# Designing a nanobody against a bacterial YCII-related domain-containing protein

Target sequence: MKYLALIYSAPDAGPQPDSPEFGPYMAVWQSITDTYTNDGVMVAGEALQPVETATSIRIRNGKTELTDGPFAETKEHLGGFYMFECDTLDDAIRYAKMIPTTEHGTVEVRPIMTFE

Starting nanobody, numbered sequentially along the chain: QVQLVESGGGLVQPGGSLRLSCAASGITISNQLVGWYRQAPGKQRELVARSFRGKPPEYADSVKGRFTISRDNDKSTVYLQMNSLKPEDTAVYYCNIVFSFPGLGGKYDSWGQGTQVTVSS

All structures and binding effects here come from computation, not from measurement.

## The CDR3 loop and its surroundings

Problem: In round 1, binder L104 in CDR3 rests against target Y25, M26 and W29. What would you expect from L104→P?

Solution: Expect weaker binding, likely, so the starting design remains the parent sequence, the best so far. No reliable pose emerges. Proline shortens the side chain and restricts the backbone, which may distort the loop.

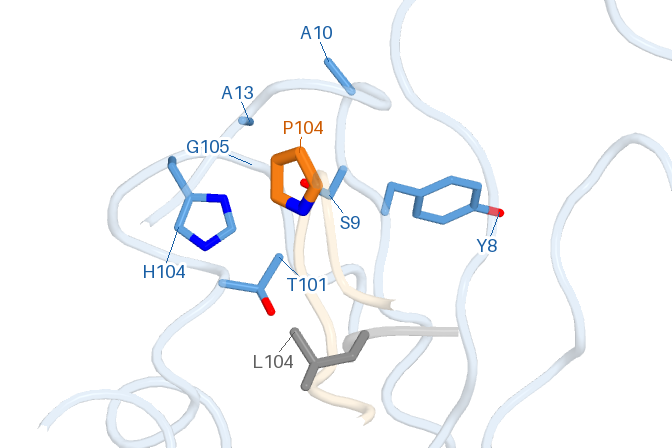
L104→P overlaid on the earlier pose near target S9, A10 and T101, with the old side chain gray, the new one orange and target residues blue. Here and below, any dashes link polar atoms that lie close in one sampled model; some don't hold up in repeat predictions, and the text doesn't count them.

Problem: Binder F99 lies against target M26, and its CDR3 neighbour S100 grazes target A47. State whether F99→I/S100→D is favourable or unfavourable for binding.

Solution: Predicted to be unfavourable, and not kept. The binder's placement becomes uncertain. Losing a ring or putting a charge beside a nonpolar residue could each be responsible.

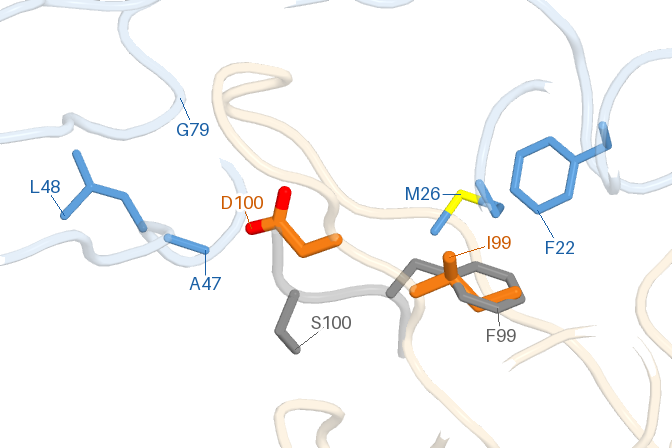
F99→I/S100→D overlaid on the earlier pose near target F22, M26 and A47.

Problem: Binder D109, late in CDR3, has no lasting target contact. Were the binder to carry D109→N, how would it fare?

Solution: Likely on par with the parent sequence, which stays. N109 is also out of contact, so this charge seems to matter little. Elsewhere, binder Y108 gains contact with target M26 and a hydrogen bond to the target P15 backbone, while binder L104 leaves target Y25.

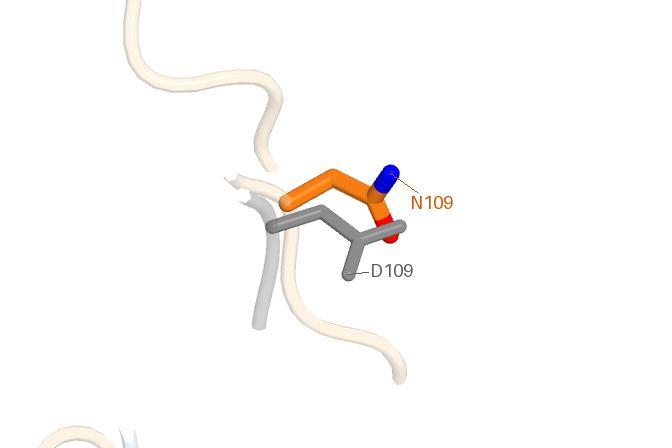
D109→N, with no target residue close enough to draw.

Problem: Binder R53 in CDR2 skims target G45 and E46, while P102 in CDR3 sits against both and target Y82. Sort R53→L/P102→M: stronger binder, weaker binder or no change?

Solution: A weaker binder in the prediction, with no dependable pose, so it is dropped. Proline may hold the loop in shape, but the loss of a positive charge near target E46 could also count.

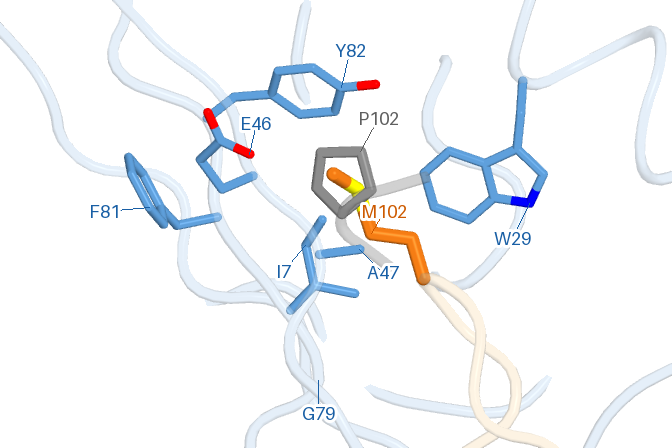
P102→M near target W29, E46 and Y82.

Problem: Neither G106 nor D109 in the binder's CDR3 contacts the target consistently. Would G106→Y/D109→L likely compromise the binder's hold?

Solution: Yes, likely compromising it, so the parent sequence stands. The model finds no convincing arrangement for the complex, and the contacts do not explain why.

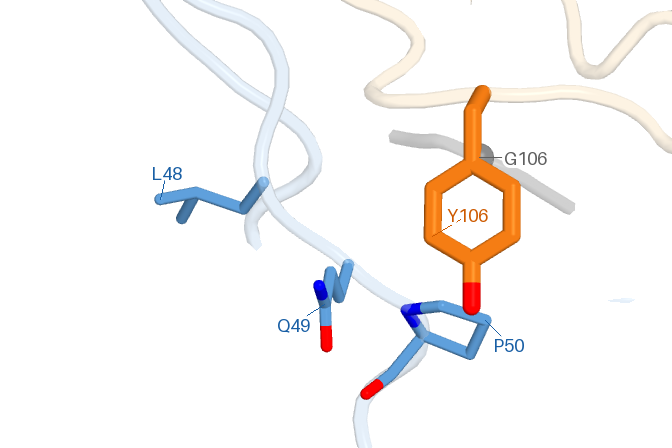
G106→Y overlaid on the earlier pose near target L48, Q49 and P50.

## CDR1 and the middle of CDR3

Problem: In round 6, binder G26 in CDR1 has no stable contact, and G105 in CDR3 only brushes target A47 through P50 and G79. What would you expect from G26→S/G105→I?

Solution: Expect stronger binding, probably; this becomes the parent sequence. Binder I105 nestles among target S9, P11, V51 and H77 and forms a backbone-to-backbone hydrogen bond with V51, whereas binder S26 merely grazes target G23. Isoleucine plausibly fills space that glycine leaves empty, though this round cannot separate the two changes.

The pose also shifts. Binder Q1 reaches target D18 and bonds to the S19 backbone, and binder F99 trades target M26 for P17. Binder F101 leaves target Q30, and binder P102 leaves target G45.

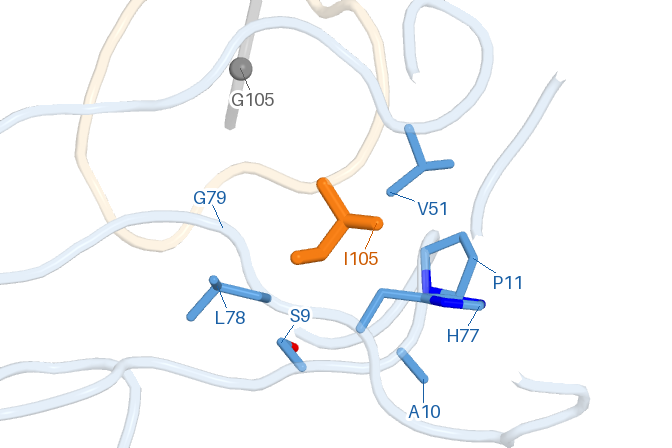
G105→I near target S9, P11, V51 and H77, with the old binder overlaid on the new pose.

Problem: Binder F99 and Y108 both lean on target P17 and F22, and Y108 also touches and hydrogen-bonds to target Q16. State whether F99→L/Y108→K is favourable or unfavourable.

Solution: Strongly unfavourable by prediction, and discarded. No trustworthy pose remains. Two rings leave one nonpolar patch and a charge arrives, which probably suits it poorly, although neither change can be blamed alone.

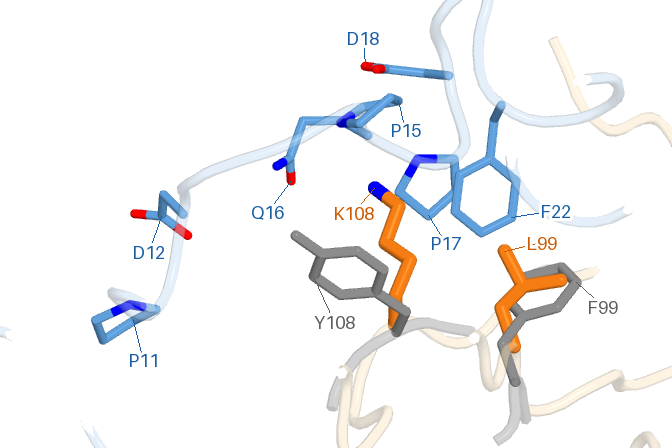
F99→L/Y108→K overlaid on the earlier pose near target Q16, P17 and F22.

Problem: Binder S30 in CDR1 makes no regular contact, and K107 in CDR3 lightly touches target P50. How would a binder carrying S30→G/K107→S fare?

Solution: Likely far worse than the parent sequence, which is retained. The binder has no clear placement. Such sparse contacts do not account for so large a loss.

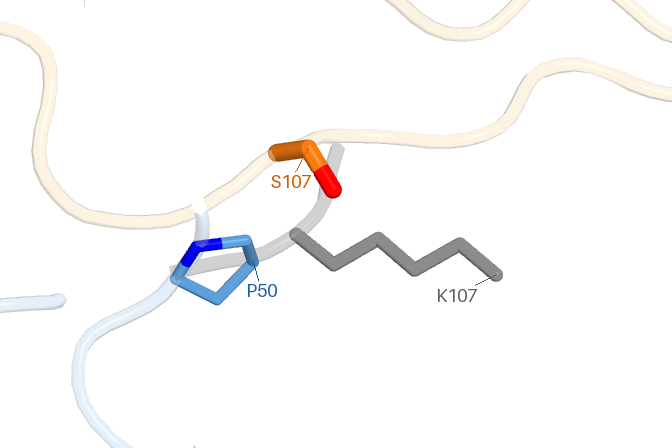
K107→S overlaid on the earlier pose beside target P50.

Problem: Binder F101 lies against target F22, Y25, M26 and W29, a helical surface. Sort F101→Y: stronger, weaker or no change?

Solution: A much weaker binder, as modelled, and set aside. One added hydroxyl leaves the pose unresolved, perhaps because this greasy site offers it neither room nor a hydrogen-bond partner.

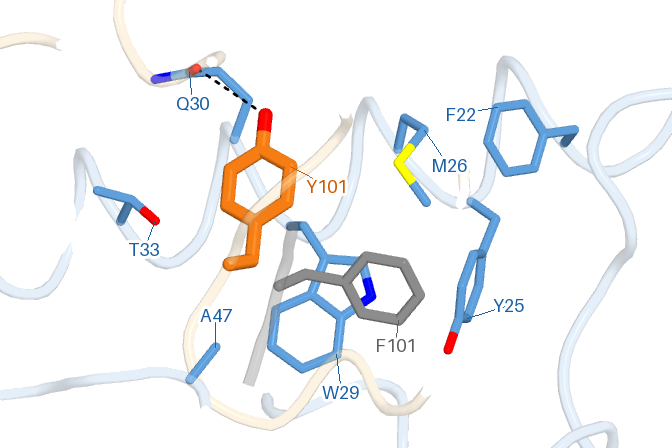
F101→Y near target F22, Y25, M26 and W29.

Problem: Binder F99 covers target P17 and F22. Would F99→I alone likely compromise the hold?

Solution: Yes, severely in the prediction, so F99 stays. No credible pose is found. Isoleucine is hydrophobic too, which suggests that the patch needs phenylalanine's reach or flat face.

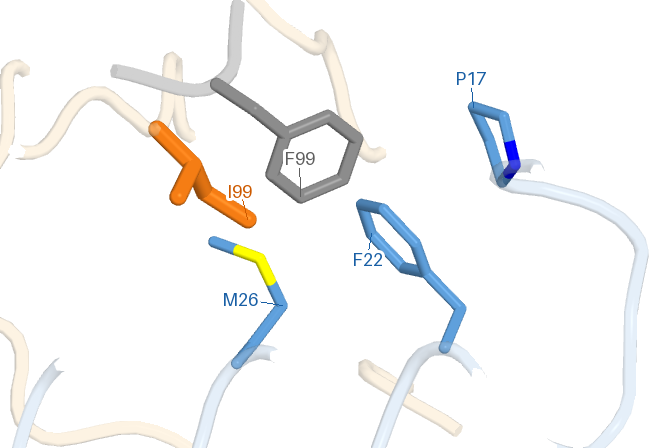
F99→I near target P17, F22 and M26.

Problem: Binder F99 meets target P17 and F22, while binder I105 sits among target S9, P11, V51 and H77. What would you expect from F99→L/I105→V?

Solution: Expect much weaker binding, likely, and the parent sequence is unchanged. The pose is again doubtful. Every variant lacking the ring at binder position 99 has lost ground, so valine's share of the damage is unknown.

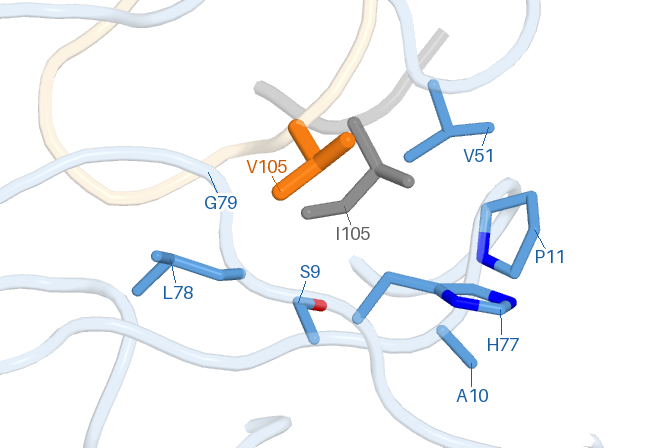
I105→V overlaid on the earlier pose near target S9, P11, V51 and H77.

Problem: In the current pose, binder L104 only skims target L48 and G79. State whether L104→F is favourable or unfavourable.

Solution: Computed to be very unfavourable, and not adopted. The complex takes no well-defined form. With proline also faring poorly earlier, leucine may support the loop's shape in a way its light contacts do not reveal.

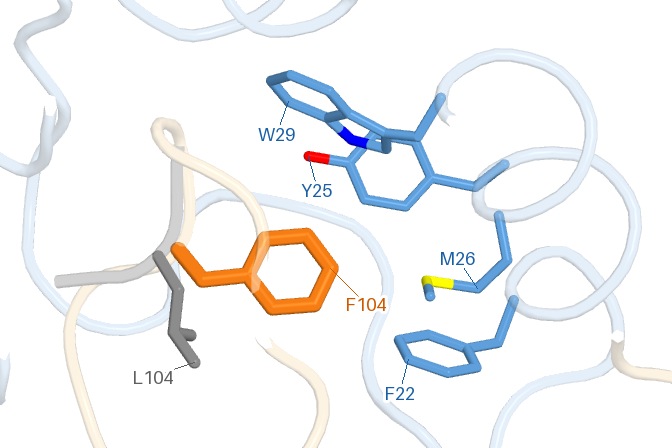
L104→F near target F22, Y25, M26 and W29.

## The later stretch of CDR3

Problem: In round 13, binder G106 makes only glancing contact with target P50. Were the binder to carry G106→R, how would it fare?

Solution: Likely better than the parent sequence, which it replaces. Binder R106 lies along target P11 and forms a salt bridge with target D12, although binder F101 loses target F22. A long, positive side chain seems well matched to this acidic edge.

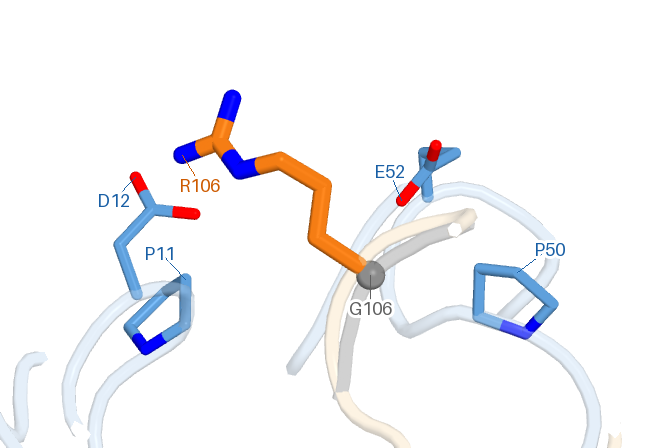
G106→R near target P11, D12, P50 and E52.

Problem: Binder R106 engages target P11 and D12. Binder Y108 touches target Q16, P17 and F22 and hydrogen-bonds to Q16 and the P11 backbone. Sort R106→G/Y108→L: stronger, weaker or no change?

Solution: No change is predicted, so the parent sequence keeps R106 and Y108. The salt bridge and tyrosine's hydrogen bonds vanish, and binder G106 just brushes target P50 and E52. Binder L108 still covers target P17 and F22, and binder V2 gains P17. Since arginine helps on its own, leucine may be offsetting its removal.

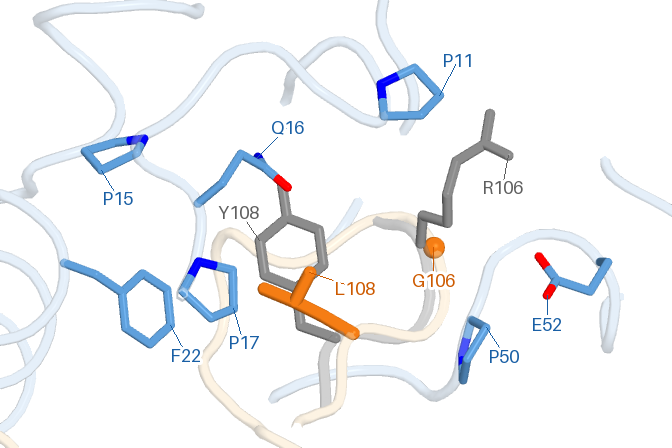
R106→G/Y108→L near target P11, P17, F22 and E52.

Problem: Binder F101 rests on target Y25, M26 and W29, and binder I105 on target S9, P11, V51 and H77. Would F101→G/I105→E likely compromise the hold?

Solution: Yes, a large loss is predicted, and both changes are dropped. No reliable pose survives. One change strips away a ring and the other puts a charge where a hydrophobic group sits; either might be enough.

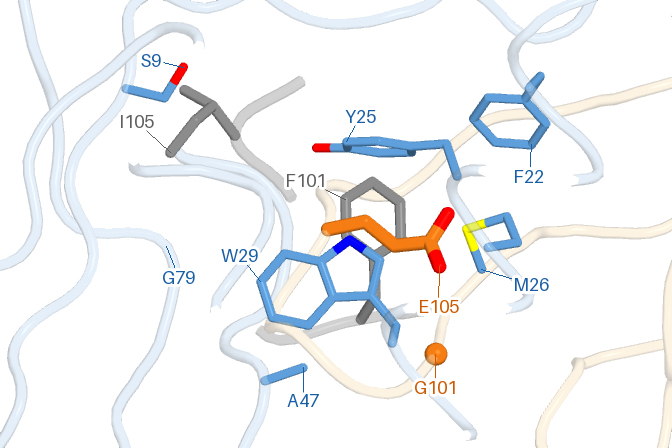
F101→G/I105→E overlaid on the earlier pose near target S9, Y25, M26 and W29.

Problem: Binder K107 now lies against target P50. What would you expect from K107→R?

Solution: Expect weaker binding, likely, so lysine stays. Binder R107 only grazes target P50 and E52. The charge is the same, so the fit of lysine's slender chain against proline may be what matters.

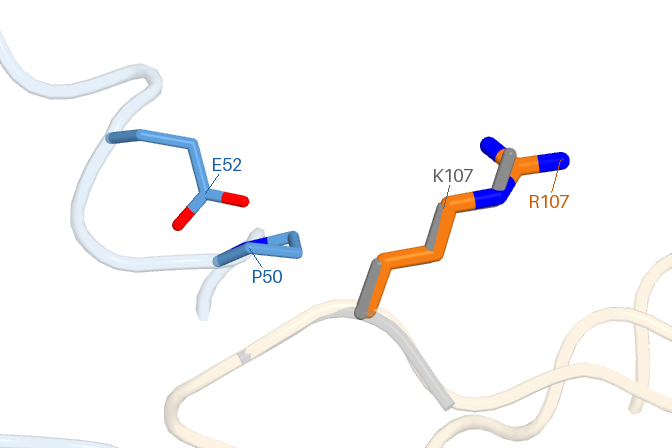
K107→R near target P50 and E52.

Problem: Binder I105 contacts target S9, P11, V51 and H77, with a backbone hydrogen bond to V51. State whether I105→G is favourable or unfavourable.

Solution: Highly unfavourable in the model, so isoleucine is retained. The binder can no longer be placed with confidence. Glycine still has the backbone groups for that bond, which suggests that the side chain anchors this pose and supports its role in round 6.

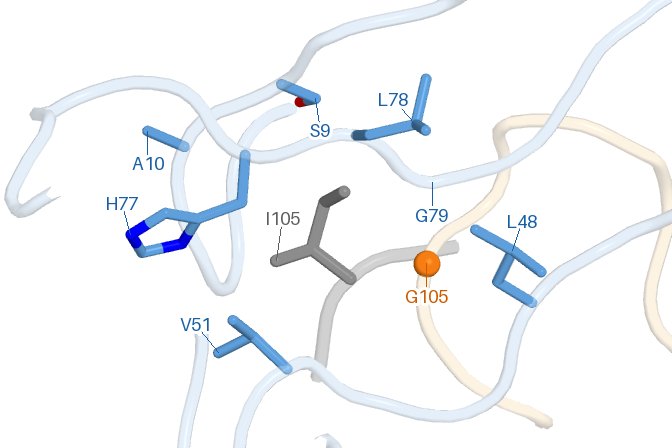
I105→G near target S9, V51 and H77.

## Positions across the three loops

Problem: Binder R53 in CDR2 now has no persistent contact. Binder Y108 touches target Q16, P17 and F22 and hydrogen-bonds to Q16 and the P11 backbone. How would a binder carrying R53→K/Y108→M fare?

Solution: Likely better, and it becomes the parent sequence. Binder K53 stays out of contact, while binder M108 keeps target P17 and F22 without the hydrogen bonds. As with leucine, a flexible nonpolar chain appears sufficient here, but the gain cannot be assigned to either change alone.

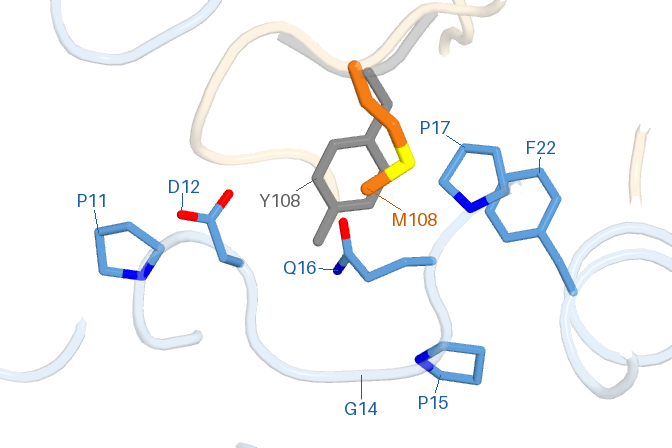
Y108→M near target Q16, P17 and F22.

Problem: Binder S30 in CDR1 lightly touches target Q30. Sort S30→A: stronger, weaker or no change?

Solution: No change is expected, and the parent sequence stays. Binder A30 has no consistent contact, so serine's hydroxyl probably contributes little.

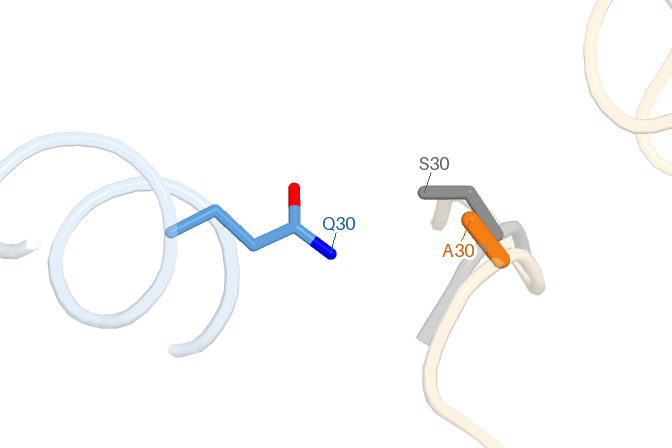
S30→A beside target Q30.

## The whole interface

The best design comes from round 18 and carries G26→S/R53→K/G105→I/G106→R/Y108→M. It is predicted to bind far better than the starting nanobody, with moderate confidence in the modelled interface.

Final sequence: QVQLVESGGGLVQPGGSLRLSCAASSITISNQLVGWYRQAPGKQRELVARSFKGKPPEYADSVKGRFTISRDNDKSTVYLQMNSLKPEDTAVYYCNIVFSFPGLIRKMDSWGQGTQVTVSS

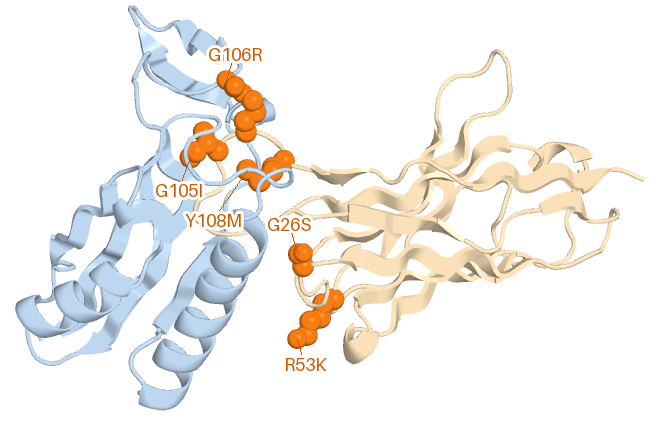
The final complex, with the target pale blue, the binder pale orange and side chains that differ from the start as orange spheres.

The predictions favour an interface carried mostly by hydrophobic CDR3 side chains. Binder F101 meets target Y25, M26 and W29, and binder P102 meets target W29, A47, G80 and Y82, bonding to the G80 backbone. Binder I105 fills the site formed by target S9, P11, V51 and H77. Target P17 and F22 appear to want phenylalanine at binder position 99 and a nonpolar partner, such as methionine, at 108.

At the edges, the models favour arginine at binder position 106, which finally pairs with both target D12 and E52, and lysine at 107 against target P50. Binder Q1 and V2 add backbone hydrogen bonds to target S19 and P17, and binder T28 hydrogen-bonds to target Q30.

The predictions argue against replacing the ring at binder position 99 with a branched chain, adding a hydroxyl at 101, removing the side chain at 105, or exchanging L104 for proline or phenylalanine. Even conservative swaps at the main contacts can be costly, whereas the peripheral S30→A and D109→N look neutral.